Side-chain edits in a minibinder against an Mss4-like protein

An exposed β-strand edge offers backbone hydrogen bonds to any partner that can line up with it, but the surrounding side chains must be accommodated too. On this Mss4-like protein from Coemansia, those include greasy methionines and charges of both signs, all to be matched by a 92-residue minibinder. All structures and outcomes here are model predictions, and experiments might show different binding effects.

Target sequence: MATPTKNTHVIGCPRPGCRSKILRAGAAELVRRAAGPELPGFAEPVGTGDMPPEVSSALEGGADSSAWFWRVGDMMEFENIGFSKPLNGLKYLSCADCDLAPLGYHDPAAPEREFLVAAGRVVYHREQQQ

Starting binder: MKFHLRARILKKYKKKDVVYGLAEYENGDYEPFVIPKGEYPEDPNYIHSPRFGEVKVIGIHDSPEKLVEAMKEKIPDIDEEFLEEFLEFLKN

Predicted structure:
Amino acid sequence: MATPTKNTHVIGCPRPGCRSKILRAGAAELVRRAAGPELPGFAEPVGTGDMPPEVSSALEGGADSSAWFWRVGDMMEFENIGFSKPLNGLKYLSCADCDLAPLGYHDPAAPEREFLVAAGRVVYHREQQQ
Amino acid sequence: MKFHLRARILKKYKKKDVVYGLAEYENGDYEPFVIPKGEYPEDPNYIHSPRFGEVKVIGIHDSPEKLVEAMKEKIPDIDEEFLEEFLEFLKN
Repeated sequence: MATPTKNTHVIGCPRPGCRSKILRAGAAELVRRAAGPELPGFAEPVGTGDMPPEVSSALEGGADSSAWFWRVGDMMEFENIGFSKPLNGLKYLSCADCDLAPLGYHDPAAPEREFLVAAGRVVYHREQQQ
Repeated sequence: MKFHLRARILKKYKKKDVVYGLAEYENGDYEPFVIPKGEYPEDPNYIHSPRFGEVKVIGIHDSPEKLVEAMKEKIPDIDEEFLEEFLEFLKN
């Protein structure tokens, strides 16, 4: 069994005037969900800046960036998150601070309880020291 | 309608002496919150959000069970499996 790849950086909202912390470093596992739903785009492009090495490596393997997600199994791992009501059986994730959506999704019918943040829809920061 | 979860703040006050609150945003979204008992606001009907301004408090409760019951009553289509997990989190 492969050791899961954890996020080395804080995961945040990509909207420039927001940057709300979504997940602390080490909170989520990078997974591929190629058969998942196609997420609607943001109303306009939002830049993500530099990516950490684990994300860059996954994307350079030729895989579609839309298939890579940060997985948590417990919604209490989020620092800030919003949930939509179900839409066609799925709940869409949003930034609780600025409402940017969809950042990812949660499928209540999935075999294991998981919450998936799209790796290409967030920004990455180093964890700050005191 | 969205459900806002600021789990970092809820974790910060875990095992503290708190009251449990439920807030309703102007756009119809909801958020559960906690306040340490020594920090009662002068106006208990509103809390201040730096991004959204004043947010209406629609309930203050002295137990996590009462908060979860209020969430079930007031929030349309809330996931009951989530409510069970949330209650367990607040109690442990």

At the start, the binder's first strand and the residue after it pair with the target's backbone at Glu79, Ile81 and Phe83, while its third helix lies against the target's Met75, Met76 and Arg113. Edits always refer to the binder. Each variant is compared with the working design, the best so far, whose contacts can vary between models.

The first variant is R6I+A7L+K11I. Binder Arg6 bonds to target Asn80 and Asp97, while binder Ala7 and Lys11 rest on target Met76. The ranking is essentially unchanged. The pose shifts and the new side chains make little contact, but salt bridges from binder Arg51 to target Asp97 and binder Glu81 to target Lys91 may compensate.

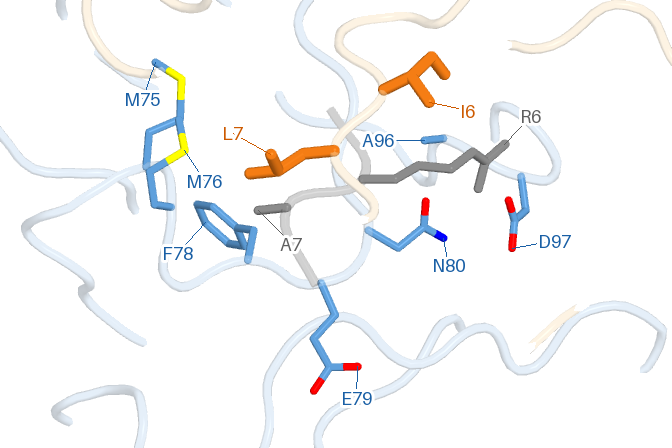
A7L and R6I near target Met76, Glu79, Asn80 and Asp97, with old side chains gray, new ones orange and target residues blue. The close-ups each come from a single predicted structure, whose polar contacts are dashed; the text counts only contacts that most of the models share.

R6F+R8K+E81K changes binder residues that form salt bridges with target Asp97, Glu79 and Arg113, respectively. It ranks worse. No reliable pose emerges, though placing lysine where an acid faced target Arg113 could cause repulsion.

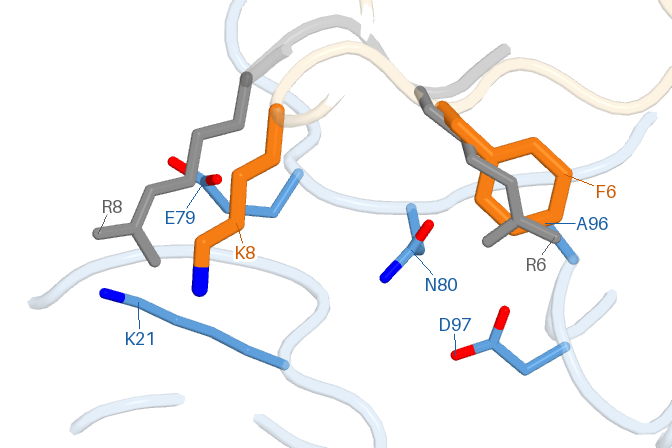
R6F and R8K near target Lys21, Glu79, Asn80 and Asp97.

R6E+F89L reverses the charge facing target Asp97 and shrinks a ring that rests on target Met76. The result is a predicted loss. The binder's placement is uncertain, but opposing one acid with another is a plausible cost.

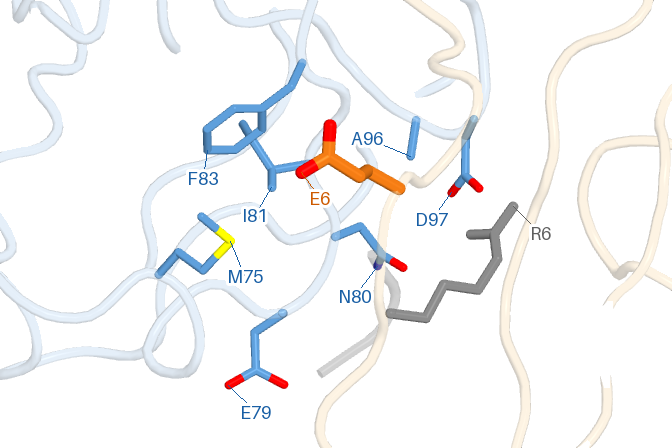
R6E, overlaid on the earlier pose, near target Asn80 and Asp97.

In F3I+L5A+D79K, binder Phe3 and Leu5 start out paired with the target strand, Leu5 also touches target Met75 and Met76, and binder Asp79 bridges target Lys91 and Arg113. This variant ranks worse, with no dependable pose. Reduced nonpolar packing and a lysine among positive charges could both contribute.

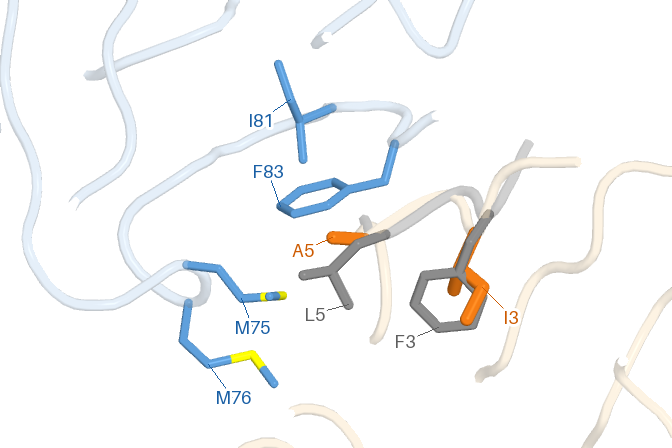
L5A and F3I, overlaid on the earlier pose, near target Met75, Met76, Ile81 and Phe83.

K11Q+E85D alters binder Lys11, which hydrogen-bonds to the backbone of target Met76, and binder Glu85, which pairs with target Arg113. The ranking holds level, and the pose is too uncertain to explain why.

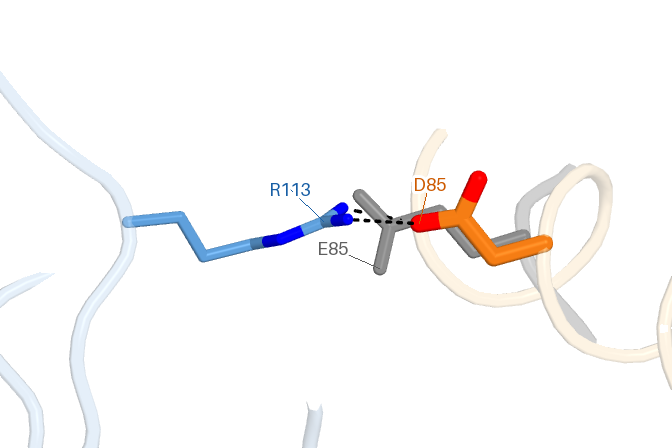
E85D beside target Arg113.

M1K+F52L replaces binder Met1, which grazes target Phe83 through Lys85, and binder Phe52, which lies against target Asp97. Neither gain nor loss is predicted. The new contacts cannot be assigned reliably, and the starting sequence remains the working design.

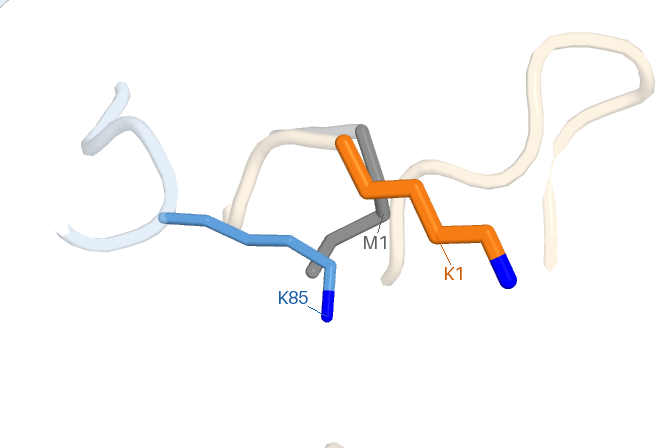
M1K beside target Lys85.

Y40K+D79E changes binder Tyr40, which has no lasting target contact, and lengthens the acid facing target Lys91 and Arg113. It ranks better and becomes the working design. Binder Glu79 keeps the bridge to target Arg113, hydrogen-bonds to target His106 and lies against target Pro108. The extra methylene probably supplies useful reach, although Lys40, still without contacts, could act indirectly.

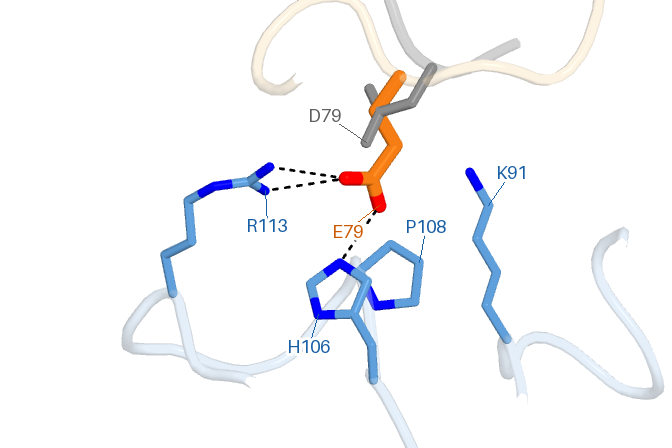
D79E among target Lys91, His106, Pro108 and Arg113.

R8E+E85Q edits binder Arg8, which lies against target Glu79, and binder Glu85, which bridges to target Arg113 but sits near target Asp74. A predicted gain follows, and both edits are kept. Binder Glu8 hydrogen-bonds to target Asn80, despite the nearby negative charge of target Glu79, while binder Gln85 makes only slight contact. The new bond may help, but the two effects are not separated.

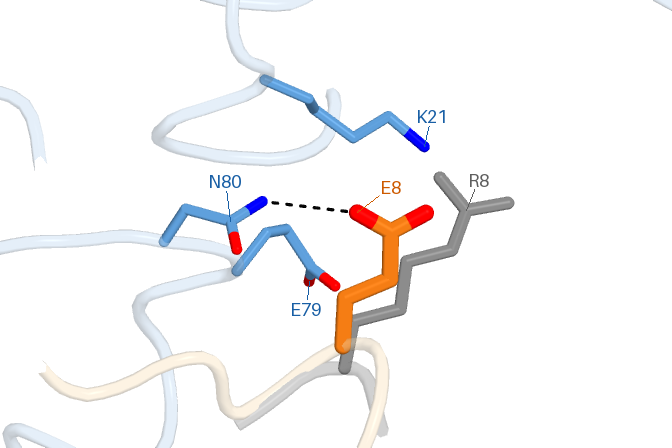
R8E near target Lys21, Glu79 and Asn80.

F3L+P76E+F82M replaces binder Phe3, against target Phe83; binder Pro76, with no stable contact; and binder Phe82, against target Met75. The variant ranks better and is carried forward. Binder Leu3 preserves the strand pairing and binder Glu76 stays free, while binder Met82 touches both target Met75 and Phe83. A flexible chain may fit this nonpolar patch better than a rigid ring, though the credit could be shared.

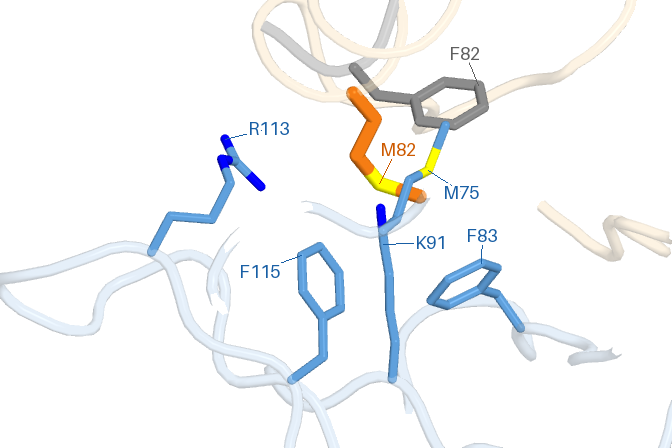
F82M near target Met75, Phe83 and Phe115.

R51H+F52I changes neighbors in a binder loop, where Arg51 bonds to the backbone of target Cys98 and Phe52 touches target Asp99. The ranking barely moves, so neither edit is kept. Both replacements largely lose contact, suggesting that this loop contributes little.

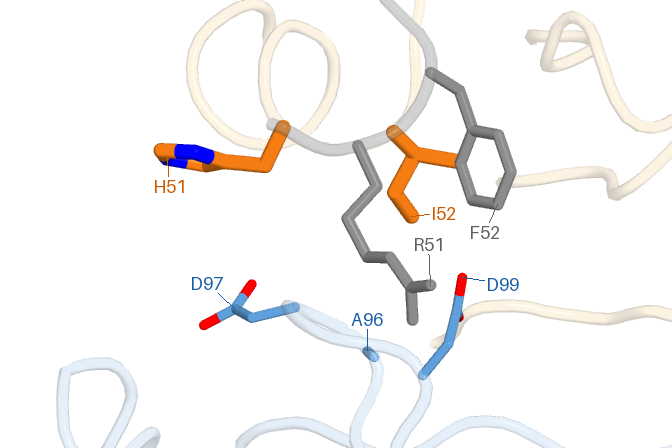
R51H and F52I, with the old binder overlaid on the new pose, near target Ala96, Asp97 and Asp99.

In H4F+K11R+Q85E, the outgoing binder residues are His4, on target Ala96; Lys11, bonded to target Met76 and Glu79; and Gln85, bonded to the target backbone at Gly73 and Met75. The prediction is a gain, giving a new working design. Binder Phe4 covers target Gly82 and Ala96, and binder Arg11 retains the bridge to target Glu79. The restored binder Glu85 pairs with target Arg113 while bonding to the backbone of target Met75. Broader packing and the recovered charge pair are both plausible causes.

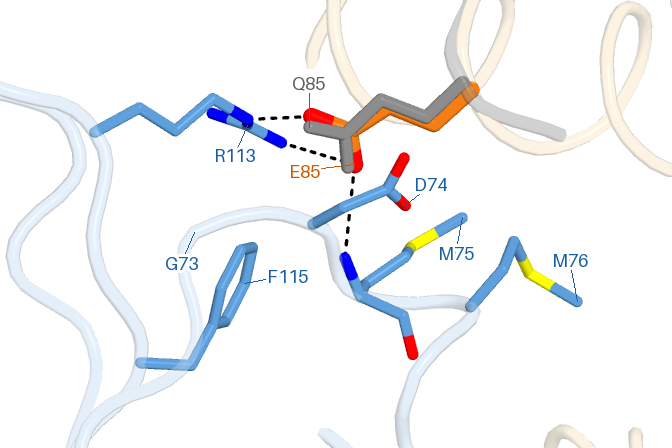
Q85E near target Gly73, Asp74, Met75 and Arg113.

L5I+R6K+E79D makes conservative changes to binder Leu5, on target Met75 and Phe83; binder Arg6, bonded to target Ala96 and Asp97; and binder Glu79, amid target Lys91, His106, Pro108 and Arg113. It ranks worse. Binder Ile5 keeps the strand pairing, and binder Lys6 holds target Asp97 but loses the hydrogen bond to Ala96. Binder Asp79 reaches only target Arg113, again suggesting that length matters there.

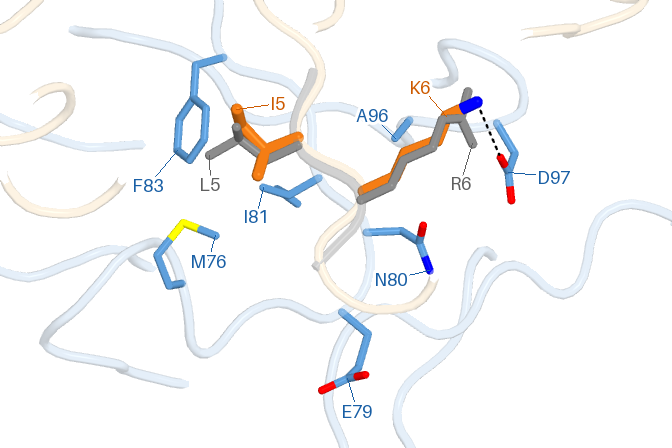
L5I and R6K near target Met76, Ile81, Phe83, Ala96 and Asp97.

R51K+E79P replaces binder Arg51, resting on target Asp97 and Cys98, and the same well-connected binder glutamate. A loss is predicted. Binder Lys51 still touches target Cys98, but binder Pro79 merely rests on target Lys91, and nearby binder Asp77 loses its contacts. Proline lacks a carboxylate and constrains the backbone, either of which could be costly.

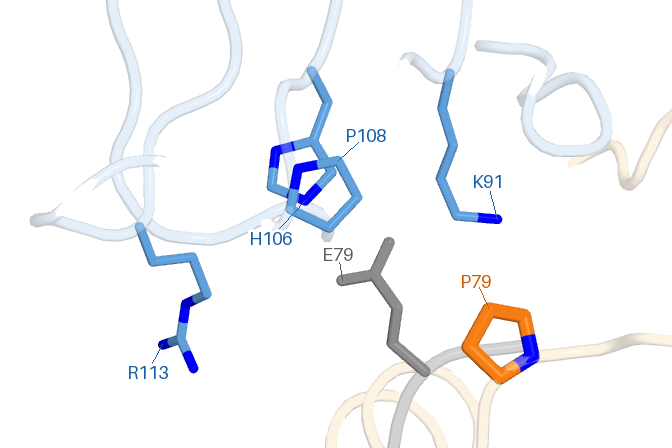
E79P among target Lys91, His106, Pro108 and Arg113.

D29S+E54P+E85Q changes binder Asp29 and Glu54, neither in steady contact, and neutralizes binder Glu85 beside target Arg113. The variant ranks worse. Binder Gln85 bonds to the target backbone, but target Arg113 loses its bridges to binder positions 79 and 85 while gaining one to Glu81. That rearrangement may matter, yet E85Q also featured in an earlier predicted gain, so the other edits could be responsible.

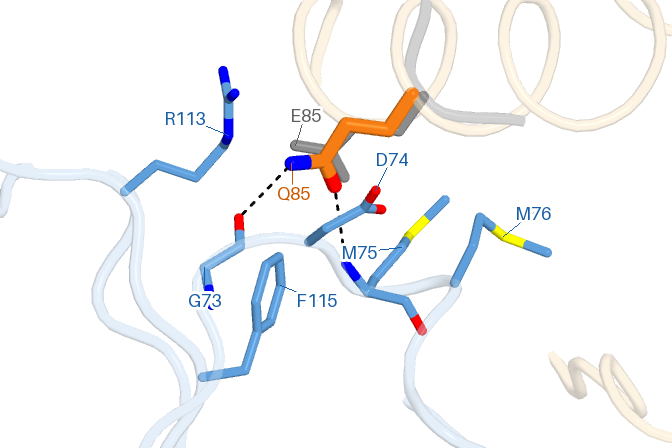
E85Q near target Gly73, Asp74, Met75 and Arg113.

E79I+E81Q+F86Y removes binder acids that touch target Arg113 and adds a hydroxyl to the ring on target Met76. It ranks far worse, and no trustworthy pose is found. Isoleucine cannot reproduce binder Glu79's polar bonds, a likely cost, though the hydroxyl may also be unwelcome.

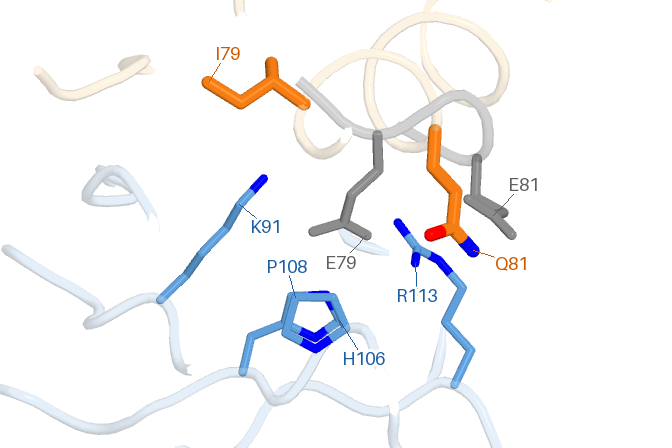
E79I and E81Q, overlaid on the earlier pose, near target Lys91, His106, Pro108 and Arg113.

F4M+E81Q+F86M replaces binder Phe4, over target Gly82 and Ala96; binder Glu81, against target Arg113; and binder Phe86, on target Met76. It ranks about level with the working design. Binder Met4 retains target Ala96, binder Gln81 hydrogen-bonds to target Arg113, and binder Met86 touches target Met75 and Met76. E81Q thus seems tolerable, pointing to E79I or F86Y in the preceding predicted loss.

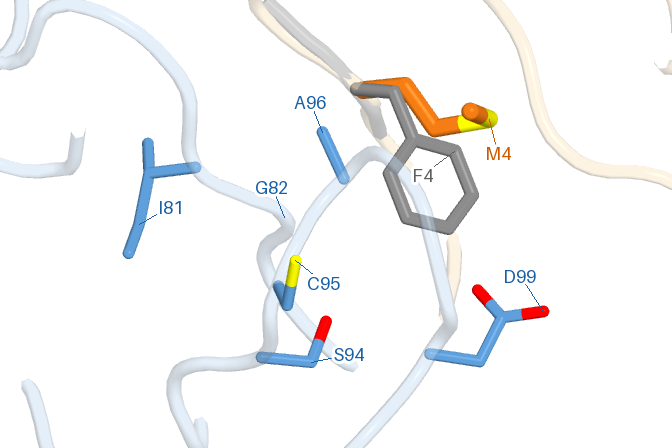
F4M near target Gly82, Ser94 and Ala96.

L5M+R51T+F89W edits binder Leu5, on target Met75 and Phe83; binder Arg51, on target Asp97 and Cys98; and binder Phe89, on target Met76. No clear change is predicted. Binder Met5 and Trp89 both touch target Met76, while binder Thr51 only skims the surface. The methionine patch appears to accept several nonpolar shapes.

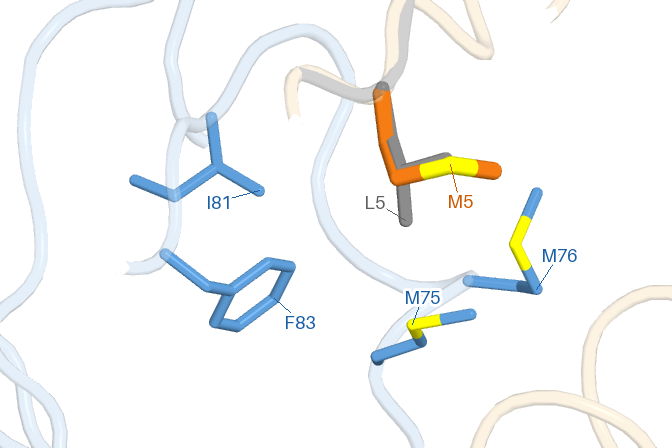
L5M near target Met75, Met76, Ile81 and Phe83.

L5I+F52I changes the same binder leucine along with binder Phe52, now without lasting contact. The ranking again stays level. Binder Ile5 keeps the strand pairing and rests on target Met75 and Met76, while binder Ile52 remains free. This suggests that R6K or E79D drove the predicted loss when they accompanied L5I.

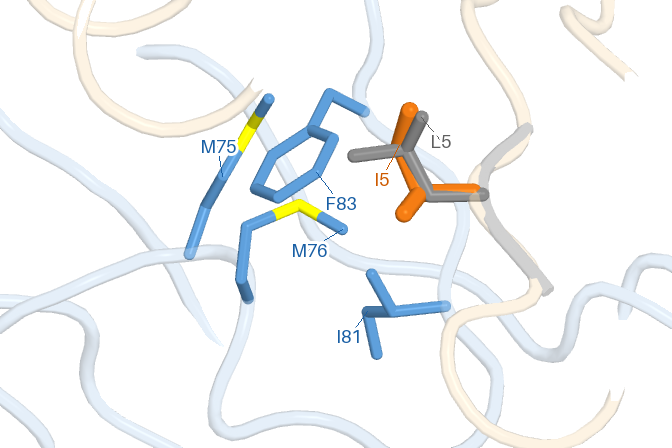
L5I near target Met75, Met76, Ile81 and Phe83.

The best design overall is the one reached with H4F+K11R+Q85E. It carries F3L+H4F+R8E+K11R+Y40K+P76E+D79E+F82M relative to the start, ranks far better, and has a confidently predicted interface.

Final binder: MKLFLRAEILRKYKKKDVVYGLAEYENGDYEPFVIPKGEKPEDPNYIHSPRFGEVKVIGIHDSPEKLVEAMKEKIEDIEEEMLEEFLEFLKN

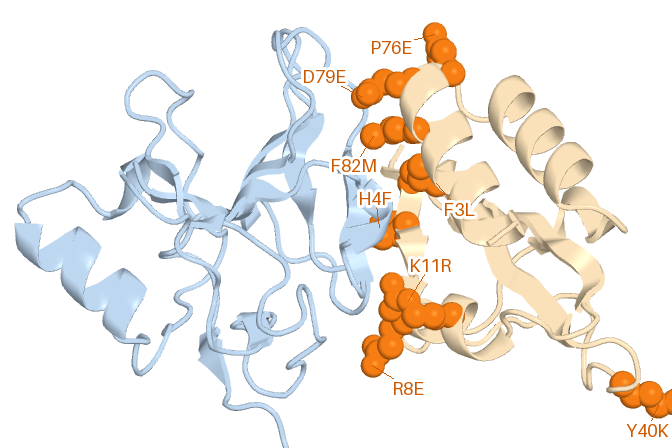
The final complex, with the target pale blue, the binder pale orange and side chains that differ from the start as orange spheres.

For this target, the predictions favor a binder whose opening residues pair with the target backbone from Glu79 to Lys85. They favor substantial nonpolar side chains at binder positions 5, 82, 86 and 89, covering target Met75, Met76 and Phe83, and at position 4, over target Ala96. The exact shape seems negotiable at most of these.

Among polar contacts, the clearest predicted preference is glutamate at binder position 79, long enough to engage target Lys91, His106 and Arg113. Every variant that replaces it ranks worse, although each carries other edits. More tentatively, the models favor binder Glu85 by target Arg113, Arg6 by target Asp97, Glu8 by target Asn80, and a basic residue at position 11 by target Glu79. Binder positions 51 and 52 appear permissive. The predictions argue against shortening or neutralizing the binder's acid at 79 and, less firmly, against positive charge facing target Arg113, an acid at binder position 6, or trimming position 5 to alanine.